A proline on a loop is the landmark of this site on the PKD domain-containing protein from a Geodermatophilaceae bacterium. Beside it lie a patch of leucine and valine side chains and an exposed strand edge. The binder is an 80-residue miniprotein. All structures and binding outcomes here are computer predictions, not measurements.

Target: MDDGIDCVDITEIEPVVTPAMVQAEFEKLPLPLGEISLQPSDGVVLVNVGAIFYTTQEATASYDVDIIGQAVHIDAFITDYAWHVGDGSPDVHGRGAPYPDKSTLHVYTAPGGVQVTLTLTWDATYTVDGGPVTPVLDTTTTDSPPVALTVVEAESILVDSFD

Starting binder: NNETEKQRKRREIVKRIERWEKERQFEPYVEEGKKRLKEYRKKYGDKKVGLGLRLKFPDGTRVIVKLDDNGKIKEIEFLN

Here is the predicted structure of the unmutated complex.
């Protein structure tokens, strides 16, 4: 009598790692906050010239966590770089690179001090006990410490010319 | 260390100005200055003027940088 077993009638609630549990752990990870690099590197820039922002922050990070006794491996990766430029302008986006890359160039039009921060958006995938690769439910963000920029007042003038 | 604060500030400012030259940061001001120089010569015919930048740093230091037509430094003059 091979099917006298009525397994459907015997239900046992087993604890399993859910996507929500992984999401909660992902949001708690010590993800890198982001590194701010500038050109000019001393953070002193002329009015109407501009500064270049870029980061040397590694674009990926990996973690192993234990969730209800199961090994969860999380592979995080950056999907957005947002530069808060400190003068009320919209954010500038992109990883950037040193000159000649101008994709993150921002021109300041008023002299004074500003604070620049970098917000990284992290996405991730995970495996539970080496199982299928699964995306996390939502991204999370990190904010860098601020870096000060000084914008120097400048004006073109005519001067006495000497040979 | 015998260096005064004023001497240290001036040396730091000179290094910044030289860095800006290396990074071609003066080009927009050179282009603006060439336009002003052309207008000046049209009105006055004087050929004994050249391009410069007047800078005011947050600490109140004022500097004139004299430039050639390629944005290279000819002279740095501290005003205070």
């Amino acid at each position: 009598m091979d099917d006298g077993i009525d397994c459907v009638d015997i239900t046992e609630i087993e604890p399993v790692v859910t996507p929500a549990m992984v999401q909660a752990e992902f949001e708690k990870l010590p993800l890198p906050l982001g590194e701010i690099s500038l050109q000019p590197s001393d953070g002193v820039v002329l009015v109407n010239v501009g500064a270049i922002f870029y980061t040397t922050q590694e674009a990926t990070a990996s973690y192993d966590v234990d969730i209800i006794g199961q090994a969860v491996h999380i592979d995080a990766f950056i999907t957005d770089y947002a530069w808060h430029v400190g003068d009320g302008s919209p954010d500038v986006h992109g990883r950037g690179a040193p000159y000649p890359d101008k994709s993150t160039l921002h021109v300041y039009t008023a002299p004074g001090g500003v604070q620049v921060t970098l917000t990284l958006t992290w996405d991730a995938t995970y495996t539970v006990d080496g199982g299928p690769v699964t995306p996390v439910l939502d991204t999370t963000t990190t904010d860098s410490p601020p870096v000060a920029l000084t914008v120097v007042e400048a004006e073109s003038i005519l001067v006495d010319s000497f040979d | 260390n015998n260096e005064t604060e004023k001497q240290r500030k001036r040396r730091e400012i000179v290094k910044r100005i030289e860095r800006w030259e290396k990074e071609r940061q003066f080009e927009p001001y050179v282009e603006e200055g060439k336009k002003r120089l052309k207008e000046y010569r049209k009105k006055y015919g004087d050929k004994k003027v050249g391009l410069g930048l007047r800078l005011k740093f947050p600490d109140g230091t004022r500097v004139i940088v004299k430039l050639d037509d390629n944005g290279k430094i000819k002279e740095i003059e501290f005003l205070n």

The binder's first helix sets W20 against target P40, V44, L46 and V152, while its second lays Y29 over target L46, V49 and A154 to S156. Its first strand pairs with the target backbone from E153 to V159. Each trial changes the parent, the best binder so far, and is compared with it.

## Trial 1

Binder F26 rests on target L46, and binder G50 shares a backbone hydrogen bond with target V159. What do F26L and G50I do?

Result: Predicted binding is essentially unchanged, and the parent stays. I50 keeps the bond and adds packing on target V159 and S161, while the smaller L26 scarcely reaches L46. Gain and loss may cancel.

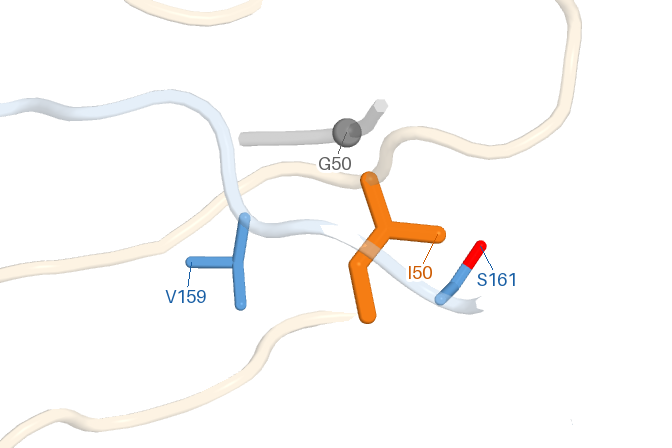
G50I with target V159 and S161; close-ups show old side chains in gray, new ones in orange and target residues in blue. These views use one predicted model apiece and draw its polar contacts as dashes; only those that persist from model to model count as bonds in the text.

## Trial 2

Binder E23, in the first helix, lies against target P40. How does E23L fare?

Result: The change is predicted to improve binding and is carried forward. L23 packs on target Q39 as well as P40, and binder Q25 gains a hydrogen bond to the target G50 backbone. A nonpolar side chain probably suits the proline ring better than a carboxylate, which is costly to bury.

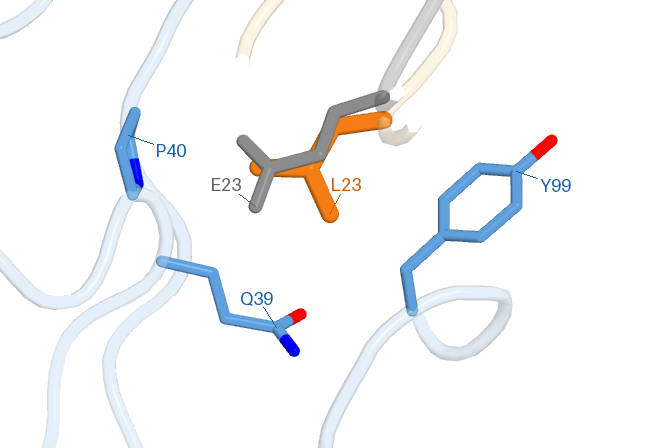
E23L with target Q39, P40 and Y99.

## Trial 3

Binder V49, on the first strand, grazes target V159 and S161. What follows from V49I?

Result: Predicted binding holds steady, so valine stays. I49 reaches target L158, but binder E32 leaves target S156. Binder L37 and Y40 already cover L158, so more packing there may add little.

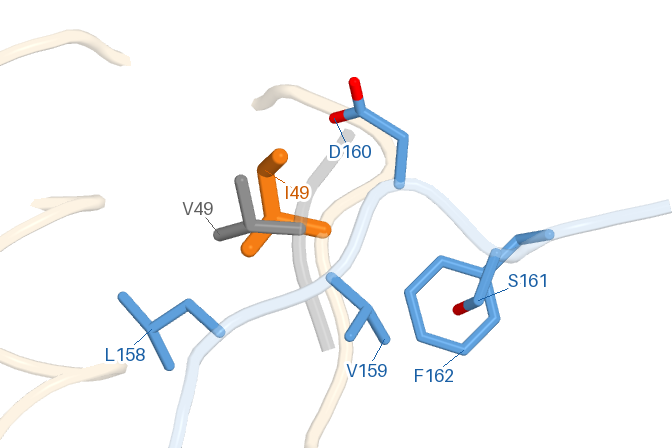
V49I with target L158 through F162.

## Trial 4

On that strand, binder L55 touches target A154, and binder K56 packs and bonds backbone to backbone with target E153. What about L55R with K56R?

Result: The pair is predicted to impair binding severely and is dropped. R55 meets target V152 and bonds to the E153 backbone, but R56 has no lasting contact, and binder F57 loses V152. A charge facing the nonpolar patch may unsettle the strand pairing, though neither change is tested alone.

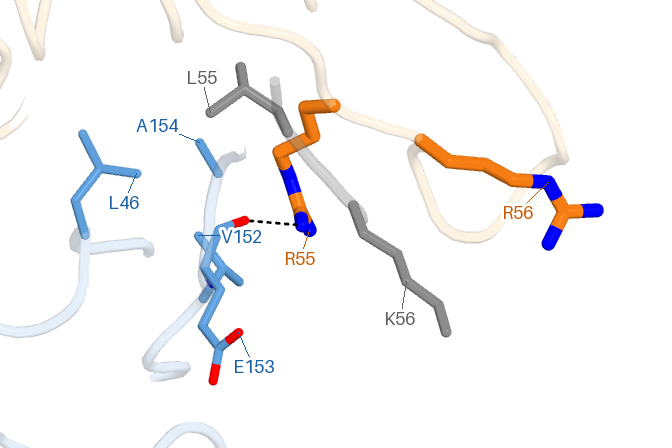
L55R and K56R with target L46, V152, E153 and A154.

## Trial 5

Binder P28, in the second helix, only brushes target N48 and V49. Does P28K matter?

Result: The prediction hardly moves, and the parent stands. K28 lies against target N48, while binder E32 loses target S156. This position seems peripheral enough to accept either residue.

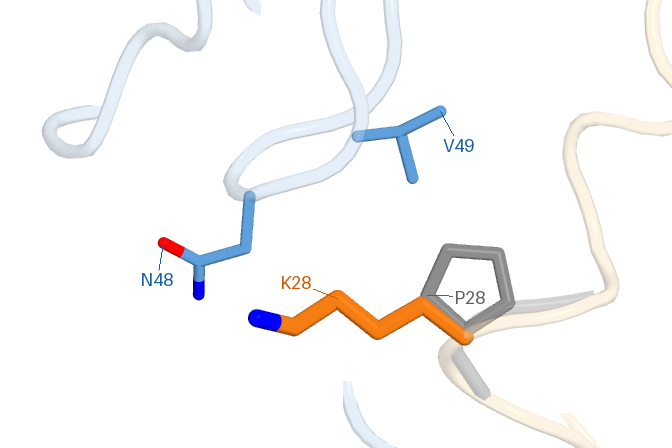
P28K with target N48 and V49.

## Trial 6

Binder R19 touches target P40 and forms a salt bridge with D42. Binder L23 covers target Q39 and P40, and binder G33 skims target S156 and L158. What comes of R19K, L23E and G33L?

Result: Together they are predicted to impair binding, and none is kept. K19 and E23 hydrogen-bond to target S41 in place of their old contacts. L33 packs on target S156 and I157, while binder Y29 loses its backbone bond to S156. Undoing the earlier leucine gain probably contributes.

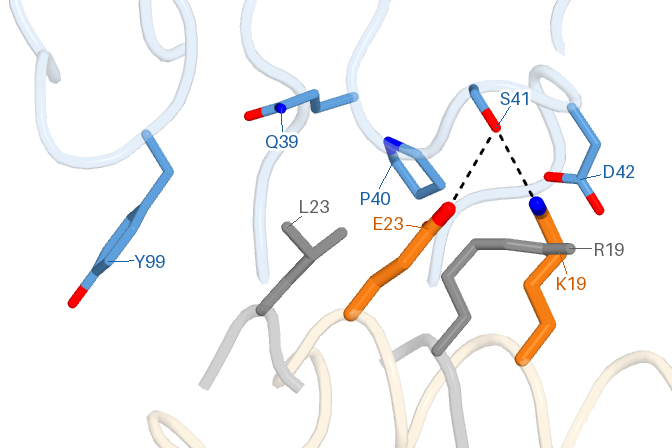
R19K and L23E with target Q39 through D42 and Y99.

## Trial 7

Binder P28 lightly touches target N48 and V49, as binder V49 does target V159 and S161. What if P28K and V49I are combined?

Result: Predicted binding stays level, leaving the parent in place. K28 bonds to the target N48 backbone and I49 packs on target L158. As with each change alone, binder E32 loses target S156, possibly offsetting the gains.

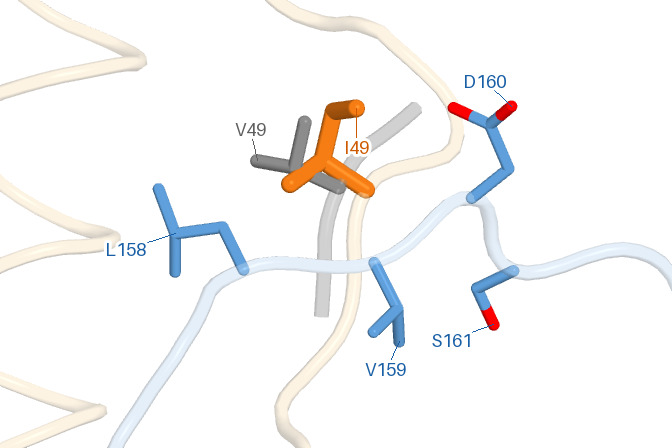
V49I with target L158 through S161.

## Trial 8

Binder Q25 packs on target P40 and V49 and bonds to the G50 backbone. Binder L51 grazes target I157 and V159, and binder P58 touches target T150. How do Q25I, L51F and P58H fare?

Result: This set is predicted to impair binding sharply and is discarded. I25 keeps the packing without the bond, F51 remains marginal, and H58 makes no stable contact. Binder W20 loses target V152 and its bond to the V44 backbone, suggesting that the central anchor is disturbed.

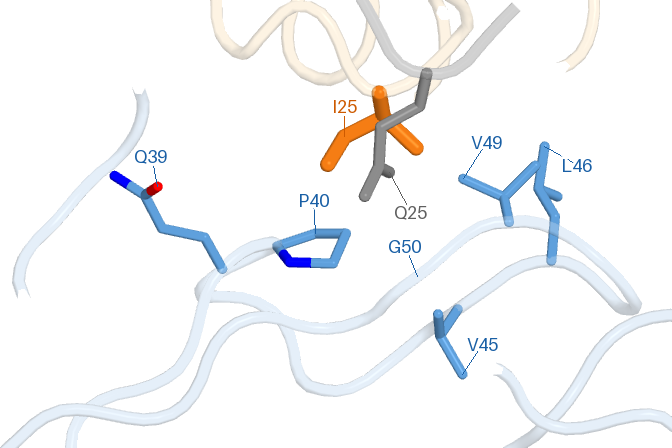
Q25I with target Q39, P40, V45, L46, V49 and G50.

## Trial 9

Binder L53 and L55 touch target E155 and A154 respectively. Binder K66, on the second strand, packs on target V159 and bonds to the D160 backbone. What do L53M, L55I and K66A bring?

Result: The trio is predicted to improve binding and becomes the parent. M53 reaches target L46, while I55 and A66 touch the target only lightly. Flexible methionine may fill out the nonpolar core, but the credit cannot be divided.

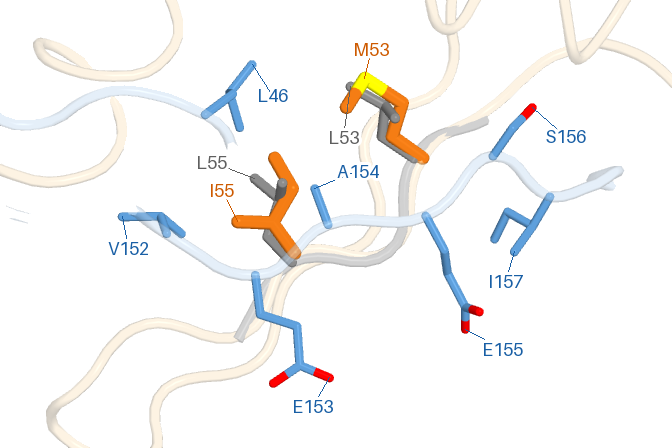
L53M and L55I with target L46 and V152 through I157.

## Trial 10

Binder L23 now contacts target Q39, P40 and Y99. What does L23E do alone?

Result: Glutamate is predicted to impair binding greatly, so leucine stays. E23 keeps P40 and bonds to target S41 but gives up Q39 and Y99, and binder M53 loses target L46. An exposed hydrogen bond seems a poor substitute for nonpolar packing here.

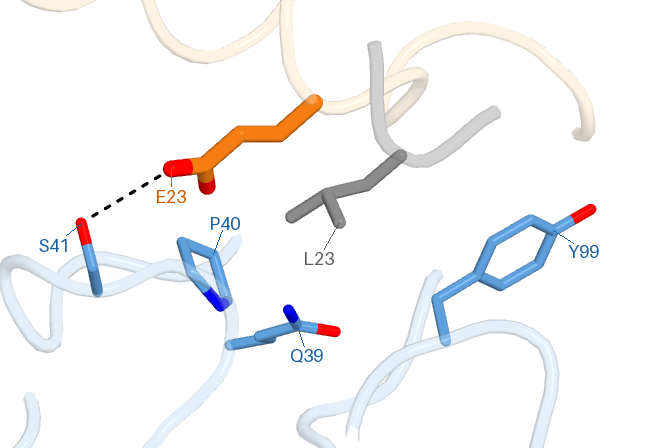
L23E with target Q39, P40, S41 and Y99.

## Trial 11

Binder Q25 touches target P40 and V49 and bonds to the G50 backbone, while binder L37 rests on target L158. What happens with Q25L and L37Y?

Result: These changes are predicted to impair binding and are set aside. L25 retains the packing but not the bond, and Y37 only grazes L158. The larger ring may fit that leucine poorly, though either change could be responsible.

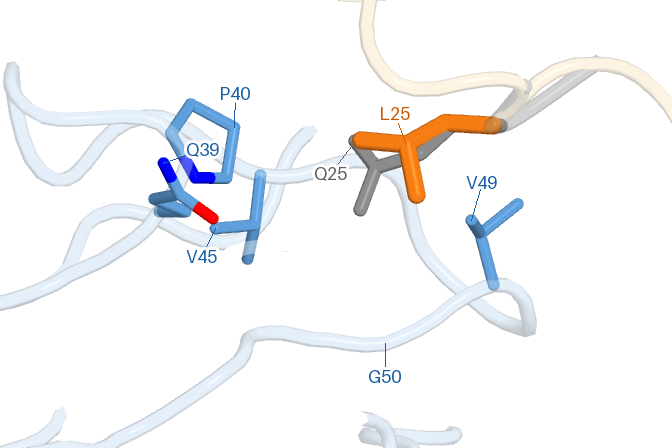
Q25L with target Q39, P40, V45, V49 and G50.

## Trial 12

Binder Y40 lies on target L158, and binder G52 pairs with the target I157 backbone. How about Y40F with G52Q?

Result: The parent stays, as the pair is predicted to impair binding. F40 drifts off the target. Q52 keeps the pairing and touches target V159, but binder M53 moves from target L46 to E155 and S156. A side chain at 52 may shift the strand.

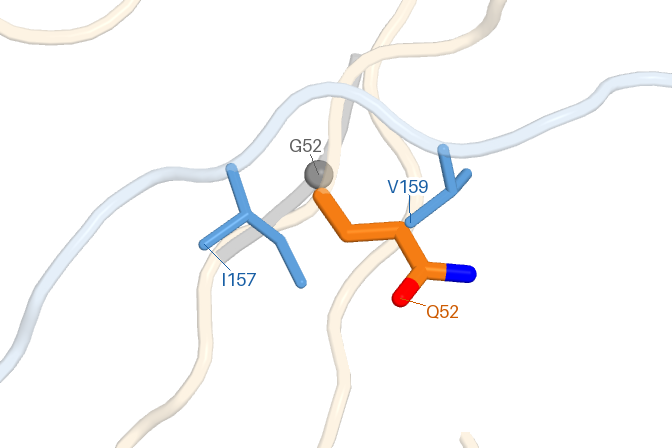
G52Q with target I157 and V159.

## Trial 13

Binder R24, in a loop, touches target Y99, and binder G52 bonds to the target I157 backbone. What follows from R24I and G52A?

Result: The combination is predicted to impair binding and is not kept. I24 still touches Y99, and A52 adds packing on target I157 and V159. As with Q52, binder G33 loses a backbone bond to target S156, hinting that glycine fits best, although neither replacement is tried alone.

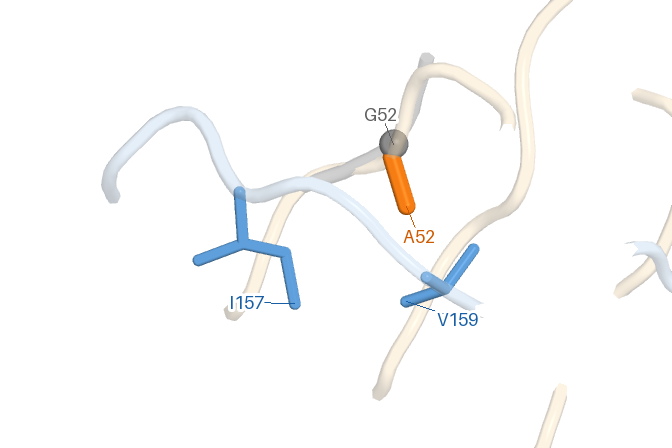
G52A with target I157 and V159.

## Trial 14

Binder L23 packs on target Q39, P40 and Y99, binder L51 skims target I157 and V159, and binder F57 meets target V152. What do L23M, L51A and F57Y do?

Result: All three are dropped, since together they are predicted to impair binding. M23 misses Y99, while A51 and Y57 keep similar contacts. Binder W20 loses V152, so looser packing around the first helix is a plausible cause.

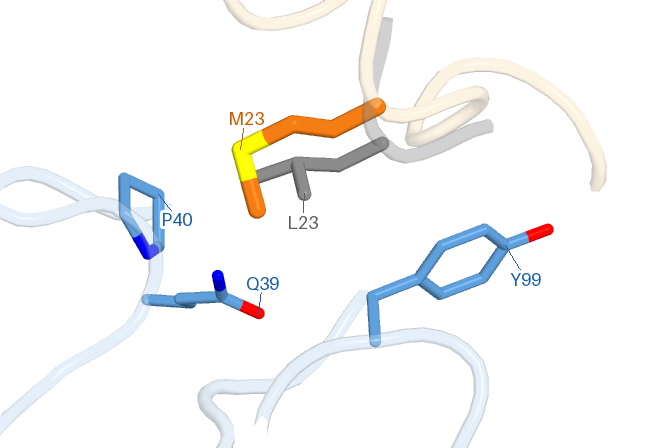
L23M with target Q39, P40 and Y99.

## Trial 15

Binder E21 has no lasting target contact, while binder Q25 touches target P40, V49 and the G50 backbone. What comes of E21Y and Q25E?

Result: The pair is predicted to impair binding heavily and is rejected. Y21 stays clear of the target, E25 retains only V49, and binder R19 loses target P40 and D42. A charge at 25 probably suits this largely nonpolar spot badly.

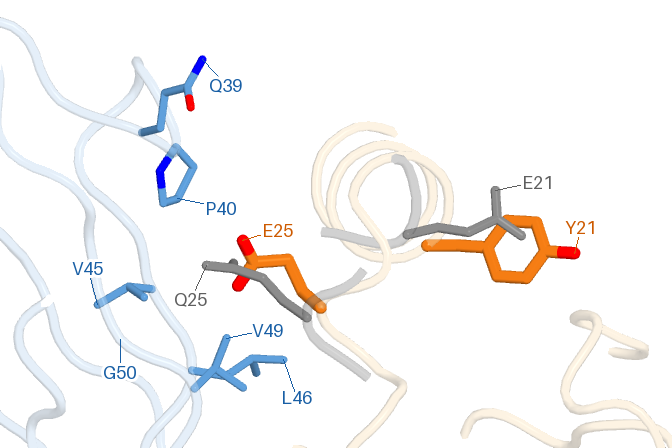
Q25E and E21Y with target Q39, P40, V45, L46, V49 and G50.

## Trial 16

Binder R19 touches target P40 and forms a salt bridge with D42. Binder Q25 packs on target P40 and V49 and bonds to the G50 backbone. How do R19E and Q25M fare?

Result: They are predicted to improve binding and are carried forward. E19 hydrogen-bonds to the side chain and backbone of target S41, despite the like charge of D42 nearby. M25 keeps the packing without the G50 bond. The S41 bonds and a flexible nonpolar side chain may outweigh the losses, but neither change is isolated.

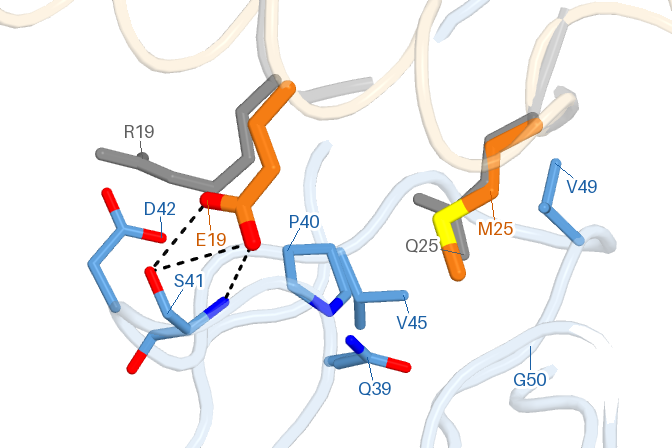
Q25M and R19E with target Q39 through D42, V45, V49 and G50.

## The best design

The best design carries R19E, E23L, Q25M, L53M, L55I and K66A. It is predicted to bind far better than the start, with a confidently modelled interface.

Final binder: NNETEKQRKRREIVKRIEEWEKLRMFEPYVEEGKKRLKEYRKKYGDKKVGLGMRIKFPDGTRVIVALDDNGKIKEIEFLN

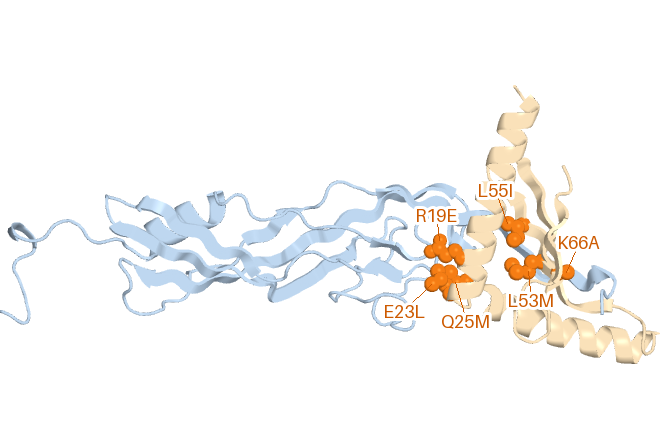
The final complex, with the target pale blue, the binder pale orange and side chains that differ from the start as orange spheres.

## What does this target want?

The predictions favor a nonpolar core around target P40, V44, L46, V49 and V152, supplied by binder W20, F26, Y29 and M53. Leucine at binder 23, against target Q39, P40 and Y99, has the clearest support. Methionine at 25, glutamate at 19 facing target S41, and M53 with I55 are favored only as parts of combined changes.

They also favor intact backbone pairing from target E153 to S161 through binder K56, R54, G52, G50 and K48, with binder L37 and Y40 covering target L158. The models argue against glutamate at binder 23 and, less directly, against glutamate at 25, arginines at 55 and 56, and any side chain at 52. Extra contacts from binder 28 and 49 bring no predicted gain.